# Designing a minibinder for a polymer-forming cytoskeletal protein

The target is a polymer-forming cytoskeletal protein from Nitrospirota.

Target sequence: MRHKFPFASAREVKKTERDRSAIELYIGKGAHIQGTFRVRGTARIDGYVEGAIEADGDIHLGKDAVIVASIQAENLSAQAPIRGDIVARKVVELRAPATLEGSIHTMRFFIEEGVRVTGQLTMGETEFRASHDSSPPL

Starting binder: SEPPFKLIIENGEAEFTITLKEEGEEDEEIVKIIEEMMEALAKELKKKTKDGEIIPQLFKEIDEDGNVRFILKFPDSFLKEVVEFMNYLQELLQ

Computed backbone of the complex, before any changes:
């Protein structure tokens, strides 16, 4: 049996350039979706989503969205009502007419005038807690 | 460790809490600077407070571990301004 896999090393090809403009998940206006959504890259949501949204990149919630979910992202930008808990590694930006019922933990907040928030905002670094559905500790 | 900045918003009112360690002269200087900035913010918000809103109040206390804590209570109509102040402090204390 001969070795037939002399592949060129990844160093010879730069393959990560497309990430900045790529949308890996798009949920359009009028969609009503329930579940856990795991995205490698950017998600854009303009519909109704219930459950959990977990991206290792950015999440953009348009003004037509309605979110009843936990959210985990690098950055979050939202113009929509959100009920749930948000953890973003860098920035959460809420623009009118967004509303939030729940909590946010991130390094930096951006909250436009007219945005309504009820709950808790915490600011901190390095203690990113990924969405973790583990059993409660004993 | 717990986050040094915390903001709770309920029923049209908000409470911003900063917890600072004060160990030595450098920390004492930082705490004095933050206190002056918090006092200036509270004064500015008081001028803009409307009838029917709570009047912004700043409290200073020492917690169980000897940390200095500042607590600013304010109407949630000032949420944007206080969040911008939080971002600025985060950068200063970086």
């Amino acid at each position: 049996m001969r070795h037939k896999f002399p592949f060129a090393s990844a160093r010879e090809v730069k393959k990560t350039e497309r990430d900045r403009s790529a949308i890996e998940l798009y949920i359009g206006k009028g969609a009503h979706i329930q579940g856990t959504f795991r995205v490698r890259g950017t998600a854009r949501i303009d519909g109704y989503v219930e459950g959990a949204i977990e991206a290792d990149g950015d999440i953009h919630l348009g003004k037509d969205a309605v979110i009843v979910a936990s959210i985990q992202a690098e950055n979050l930008s939202a113009q929509a009502p959100i009920r749930g808990d948000i953890v973003a590694r860098k920035v959460v930006e809420l623009r009118a007419p967004a509303t939030l019922e729940g909590s946010i933990h991130t390094m930096r907040f951006f909250i436009e005038e007219g945005v309504r928030v009820t709950g808790q905002l915490t600011m901190g670094e390095t203690e990113f807690r990924a969405s973790h559905d583990s059993s409660p500790p004993l | 460790s717990e986050p040094p900045f915390k903001l709770i918003i309920e029923n049209g009112e908000a409470e911003f809490t900063i917890t600072l360690k004060e160990e030595g002269e450098e920390d004492e200087e930082i705490v004095k600077i933050i206190e002056e900035m918090m006092e200036a913010l509270a004064k500015e918000l008081k001028k803009k407070t409307k009838d029917g809103e709570i009047i912004p109040q700043l409290f200073k206390e020492i917690d169980e571990d000897g940390n200095v804590r500042f607590i600013l209570k304010f109407p949630d109509s000032f949420l944007k301004e206080v969040v911008e102040f939080m971002n600025y402090l985060q950068e200063l204390l970086q």

Every structure and outcome here is a computed prediction, with no lab measurement behind it.

## Ala40 to Asp, Gln57 to Ser

Together, these changes appear to favor binding in the prediction. Asp40, on the binder's first helix, brushes target Phe7, while position 57, on its third strand, stays out of contact. The gain may be indirect, since binder Phe85 and Tyr88 now pack against target Phe5. This candidate becomes the current lead.

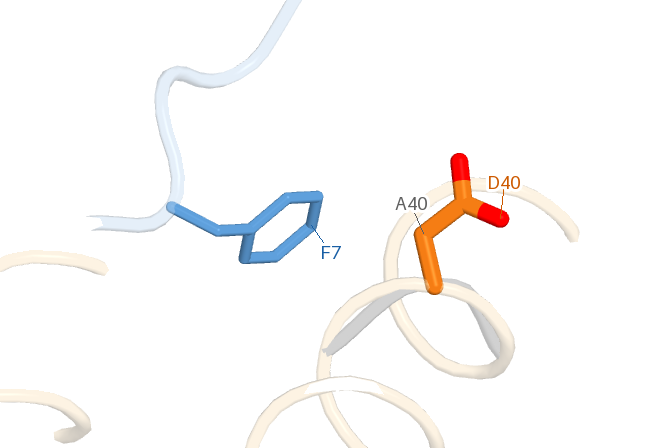
Ala40 to Asp near target Phe7, with the old binder overlaid on the new pose: old side chain gray, new orange, target blue. Only one of the repeated predictions is pictured each time, with dashes for its possible hydrogen bonds; the text goes by what most predictions agree on, which may be fewer bonds.

## Ile9 to Val, Leu79 to Ile, Val83 to Phe

If the binder takes on these changes, its predicted engagement with the target is badly impaired. On the first strand, the shorter Val9 keeps target Val117 and gains Thr118, but loses Leu121. On the second helix, Ile79 only grazes target Ile111 and Val117, while Phe83 extends to Leu121. Everything stays hydrophobic, so shape probably matters here.

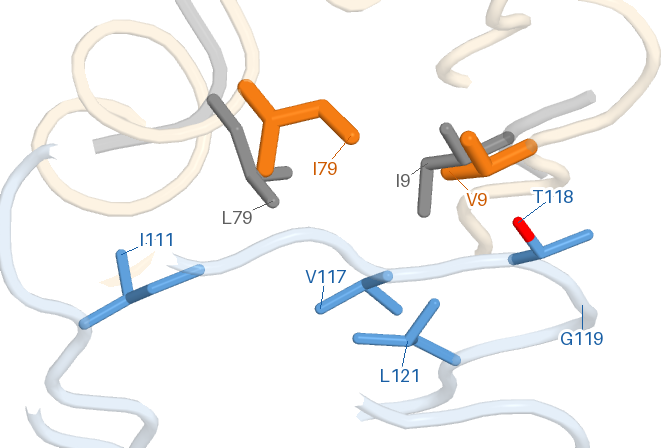
Ile9 to Val and Leu79 to Ile, with target Ile111, Val117 and Leu121.

## Phe5 to Leu, Asp40 to Leu, Leu79 to Gln, Val83 to Ile

This set likely disfavors complex formation strongly, and no reliable pose emerges. In the current lead, binder Phe5 pairs with target Met123, and Leu79 and Val83 cover a greasy patch around target Ile111. Polar Gln79 is a plausible culprit, though nothing isolates it.

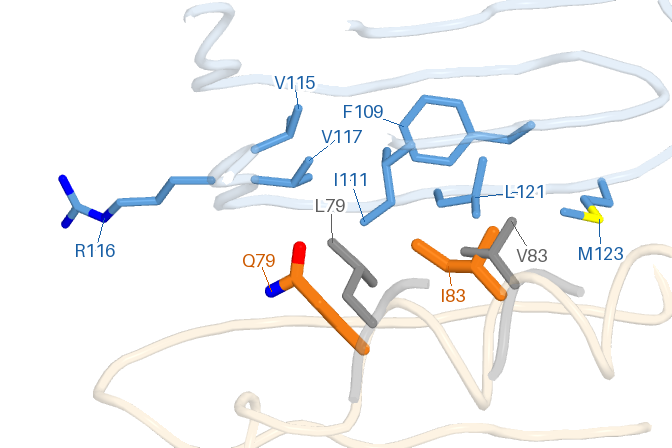
Val83 to Ile and Leu79 to Gln, with target Phe109, Ile111 and Val117.

## Leu7 to Pro, Phe85 to Asn

When these changes are introduced, the modelled complex is weaker and the pose different. Binder Leu7 had packed on target Leu121 and hydrogen-bonded to its backbone. Proline, lacking an amide hydrogen, suits strand pairing poorly and makes no lasting contact. Asn85 also gives up the aromatic packing against target Phe5.

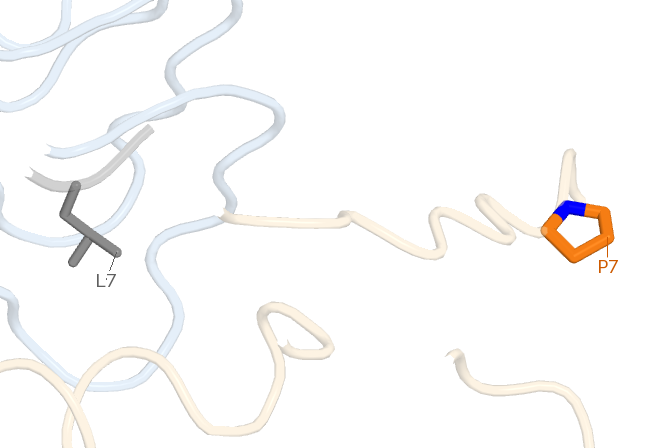
Leu7 to Pro, with the old binder overlaid on the new pose and no target residue close enough to draw.

## Phe5 to Leu, Ile8 to Asn, Glu81 to Leu

The predicted interface after these changes is plausibly more stable. Binder Leu5 keeps the backbone bond and packing with target Met123, and Asn8 stays peripheral. On the second helix, Leu81 packs against target Phe5, which glutamate did not. That hydrophobic contact may help, as may a new salt bridge from binder Glu36 to target Arg2, despite some lost packing on target Gln120 and Thr122. This becomes the current lead.

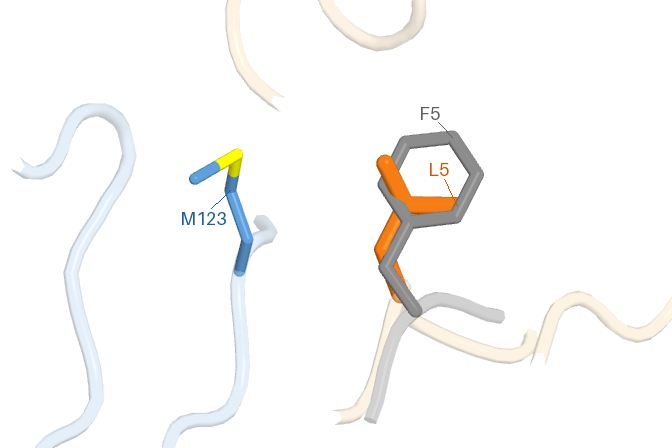
Binder Phe5 to Leu beside target Met123.

## Ile33 to Ser, Phe85 to Leu, Met86 to Phe

These changes likely make a much looser binder than the current lead. Ser33, on the first helix, loses target His3, and Leu85 loses target Phe5 and Phe7. Phe86 keeps target Met123 and adds Phe109, but a slackened grip on the target's N-terminal segment may outweigh that.

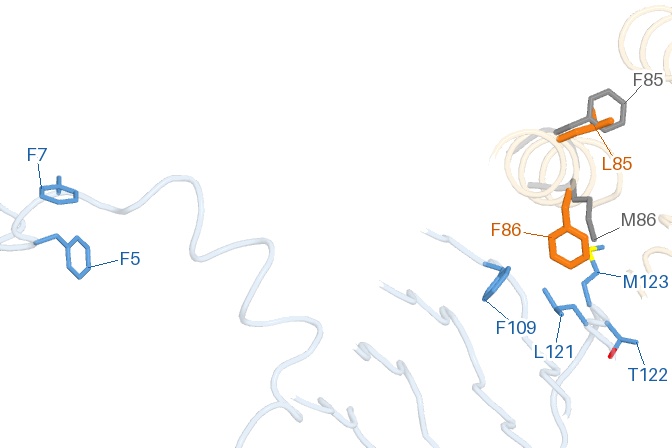
Met86 to Phe and Phe85 to Leu, with target Phe5, Phe7, Phe109 and Met123.

## Asn8 to Gln, Glu44 to Asn, Met86 to Lys, Gln94 to Asn

Taken together, these appear to strongly disfavor binding, with no dependable pose predicted. Binder positions 8 and 94 were marginal, whereas Glu44 rested on target Phe7 and Met86 on target Met123. Putting lysine's charge against that methionine could be costly.

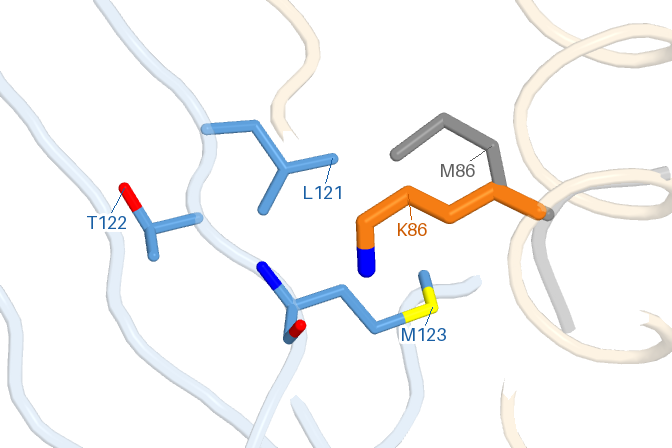
Met86 to Lys overlaid on the earlier pose, with target Leu121, Thr122 and Met123.

## Leu5 to Phe, Ile9 to Asn, Ile33 to Ser

With these changes, engagement will likely be severely impaired. Binder Phe5 holds target Met123 as leucine did, while Ser33 only skims target Arg2 and His3. Asn9 keeps the backbone bond to target Gly119 but trades packing on Val117 for a hydrogen bond to its backbone, perhaps a poor substitute for hydrophobic cover.

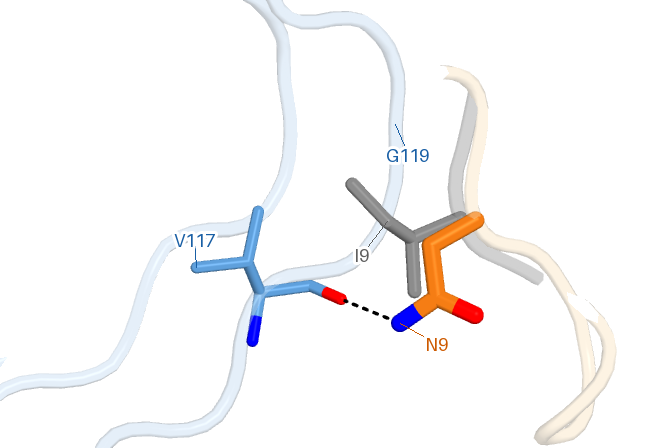
Ile9 to Asn, with target Val117 and Gly119.

## Pro4 to Ala, Leu7 to Phe, Asn8 to Asp, Gln94 to Arg

This combination likely disfavors complex formation. Binder Phe7 preserves the contacts with target Leu121, Asp8 gains a hydrogen bond to target Gln120, and Arg94 remains marginal. Losses may explain the result: Ala4, just before the first strand, no longer packs on target Thr122, and the salt bridge to target Arg2 disappears.

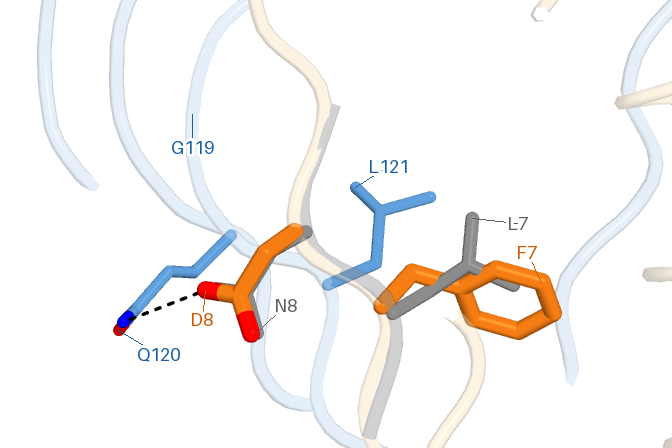
Leu7 to Phe and Asn8 to Asp, with target Gly119, Gln120 and Leu121.

## Lys6 to Asn, Glu44 to Lys, Met86 to Leu, Gln90 to Phe

Once these are introduced, the predicted complex is weaker. Binder Asn6 packs on target Thr122, and Phe90 adds target Gly124 to Met107 and Met123. However, Lys44 leaves target Phe7, branched Leu86 scarcely reaches Met123, and binder Leu81 loses target Phe5. The added contacts apparently do not compensate.

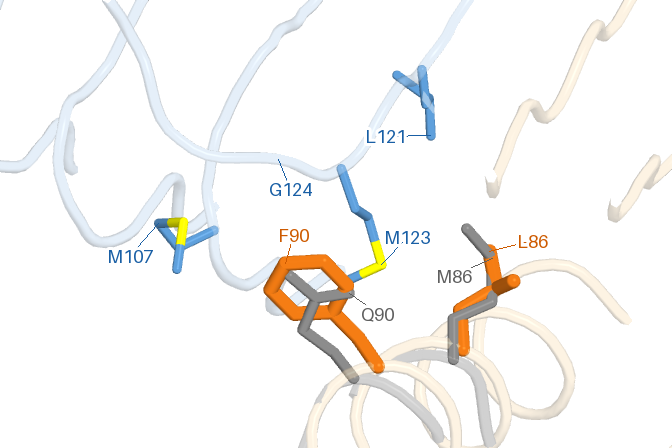
Gln90 to Phe and Met86 to Leu, with target Met107, Met123 and Gly124.

## Leu7 to Ala, Met37 to Asp, Glu84 to Asp, Glu91 to Asp

The modelled interface after these changes is plausibly more stable. Binder Ala7 stops packing on target Leu121 but keeps the backbone bond, suggesting that bond matters more. Asp37, on the first helix, lets go of target His3. On the second helix, Asp84 packs on target Phe5, and Asp91 forms a salt bridge with target Arg108, which Glu91 only grazed. Binder Asp40 now bridges to target Lys4, while the Arg2 bridge goes. Better charge pairing may contribute, and this becomes the current lead.

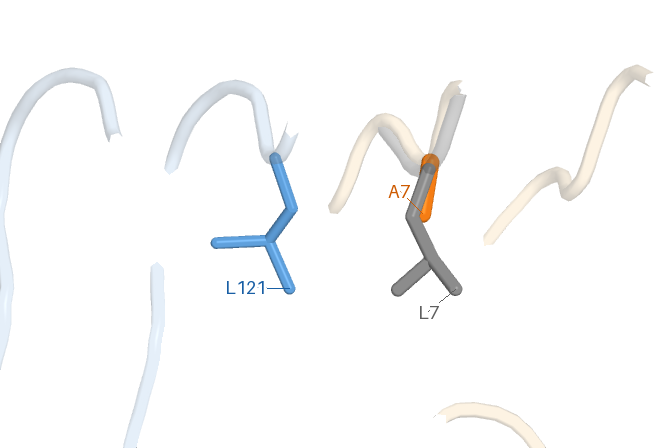
Leu7 to Ala beside target Leu121.

## Leu5 to Phe, Lys6 to Tyr, Ile33 to Ala, Asp76 to Trp

These changes likely make the binder far looser than the current lead. Binder Phe5 retains target Met123 and Ala33 gains target Arg2, but Tyr6 loosens the contact with target Thr122. In a binder loop, Trp76 packs on target Arg116 but cannot replace aspartate's salt bridge, a plausible cost.

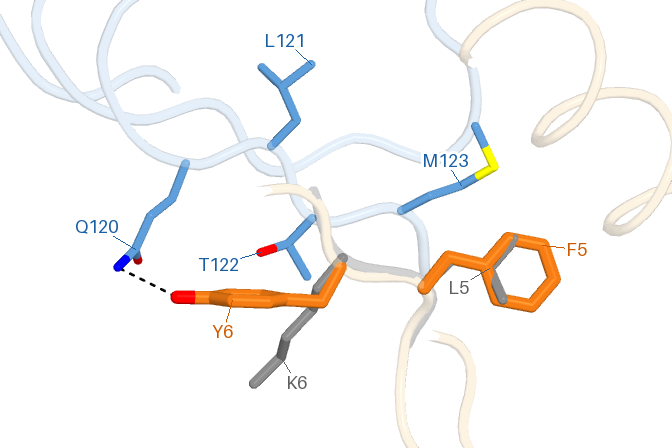
Leu5 to Phe and Lys6 to Tyr, with target Leu121, Thr122 and Met123.

## Ala7 to Asp, Ile9 to Phe, Glu36 to Pro, Leu81 to Ile

As a group, these appear to strongly disfavor binding, and the predicted pose shifts. Binder Asp7 loses the backbone bond to target Leu121, and Phe9 leaves target Val117 and Leu121. Pro36 drops a salt bridge to target Lys4, and Ile81 moves from target Phe5 to Phe7. Charge and bulk on the first strand probably upset its pairing, as binder Glu13 and Glu15 now bond to target Gly119 instead.

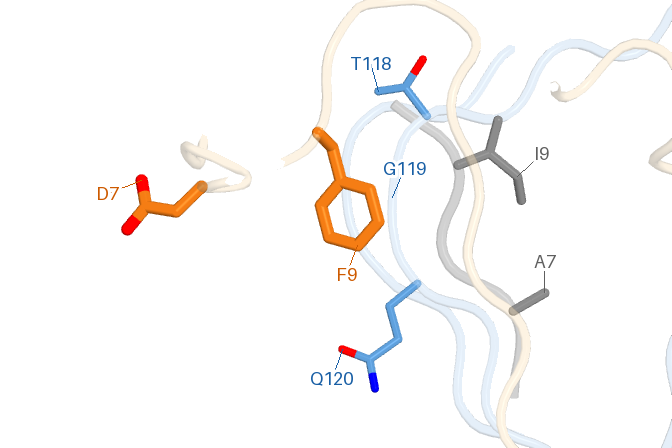
Ile9 to Phe and Ala7 to Asp near target Thr118, Gly119 and Gln120, with the old binder overlaid on the new pose.

## Ala7 to Val, Glu15 to Val, Glu22 to Asn, Phe74 to Ala

If the binder takes on these changes, its engagement will likely be preserved. Val7 restores packing on target Leu121 with no evident gain, and the other positions stay off the interface. The current lead stands.

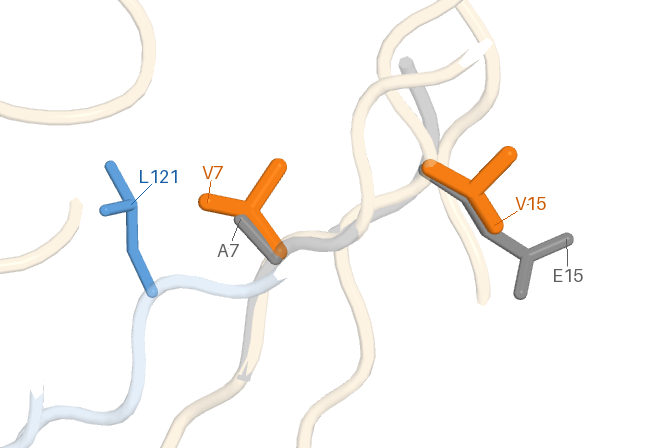
Ala7 to Val and Glu15 to Val, with target Leu121.

## Leu41 to Met, Glu64 to Lys, Tyr88 to Phe, Gln90 to Met

This set likely leaves complex formation about the same. Binder Met41 keeps target Phe7 and adds Phe5, Phe88 keeps target Lys4 and Phe5 and adds His3, and Met90 stays on target Met123. Lys64 sits in a loop out of contact. With the existing packing largely conserved, the current lead stays.

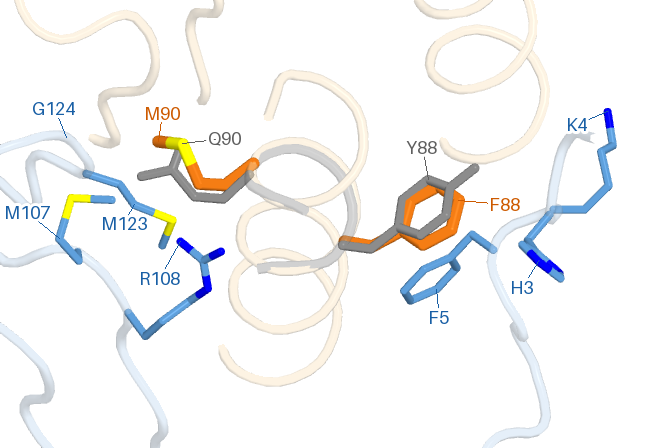
Tyr88 to Phe and Gln90 to Met, with target His3, Lys4, Phe5 and Met123.

## Ile9 to Gln, Asp40 to Leu, Asp76 to Glu

When these are introduced, the modelled complex is much weaker and adopts another pose. Binder Glu76 still bridges to target Arg116, but Gln9 loses target Val117, Gly119 and Leu121, and Leu40 loses target Lys4 and Phe7. Removing both a hydrophobic anchor and a charge pair probably explains the drop.

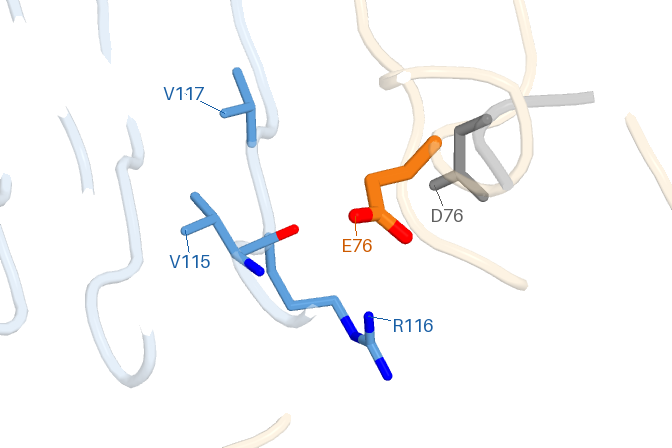
Asp76 to Glu, with target Val115, Arg116 and Val117.

## What this target wants from a binder

The best design is the candidate that introduced Ala7, Asp37, Asp84 and Asp91. It also carries Leu5, Asn8, Asp40, Ser57 and Leu81. Its interface is confidently modelled, and it is predicted to bind far better than the starting design.

Final binder: SEPPLKANIENGEAEFTITLKEEGEEDEEIVKIIEEDMEDLAKELKKKTKDGEIIPSLFKEIDEDGNVRFILKFPDSFLKLVVDFMNYLQDLLQ

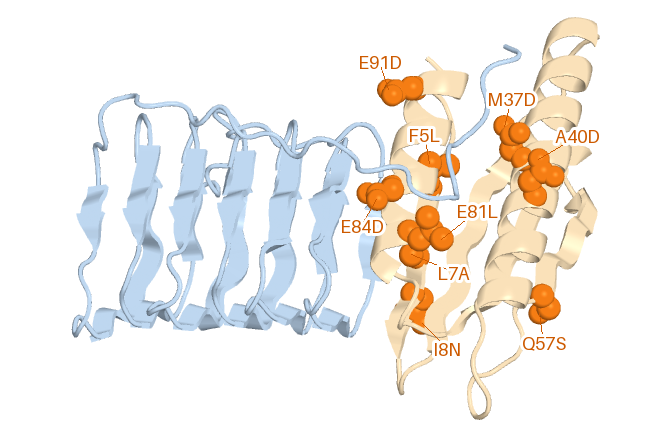
The final complex, with the target pale blue, the binder pale orange and side chains that differ from the start as orange spheres.

The predictions favor a binder strand whose positions 5, 7 and 9 pair backbones with target Met123, Leu121 and Gly119. Leucine suits position 5, and alanine or valine suffices at 7. Position 9 seems to need isoleucine, since every candidate replacing it fares far worse.

They also favor hydrophobic cover from the binder's second helix: Leu79 and Val83 over target Phe109, Ile111 and Val117, Met86 on target Met123, and Leu81, Phe85 and an aromatic at 88 against target Phe5. Binder Leu41 and Glu44 rest on target Phe7. Acidic side chains complete the fit, with binder Glu36 and Asp40 meeting target Lys4, Asp76 meeting Arg116, and Asp91 meeting Arg108.

The predictions argue against proline or aspartate at binder position 7, polar residues at 9, 79, 85 or 86, and removing those acidic partners. Because changes always came in groups, each single-position preference remains an inference.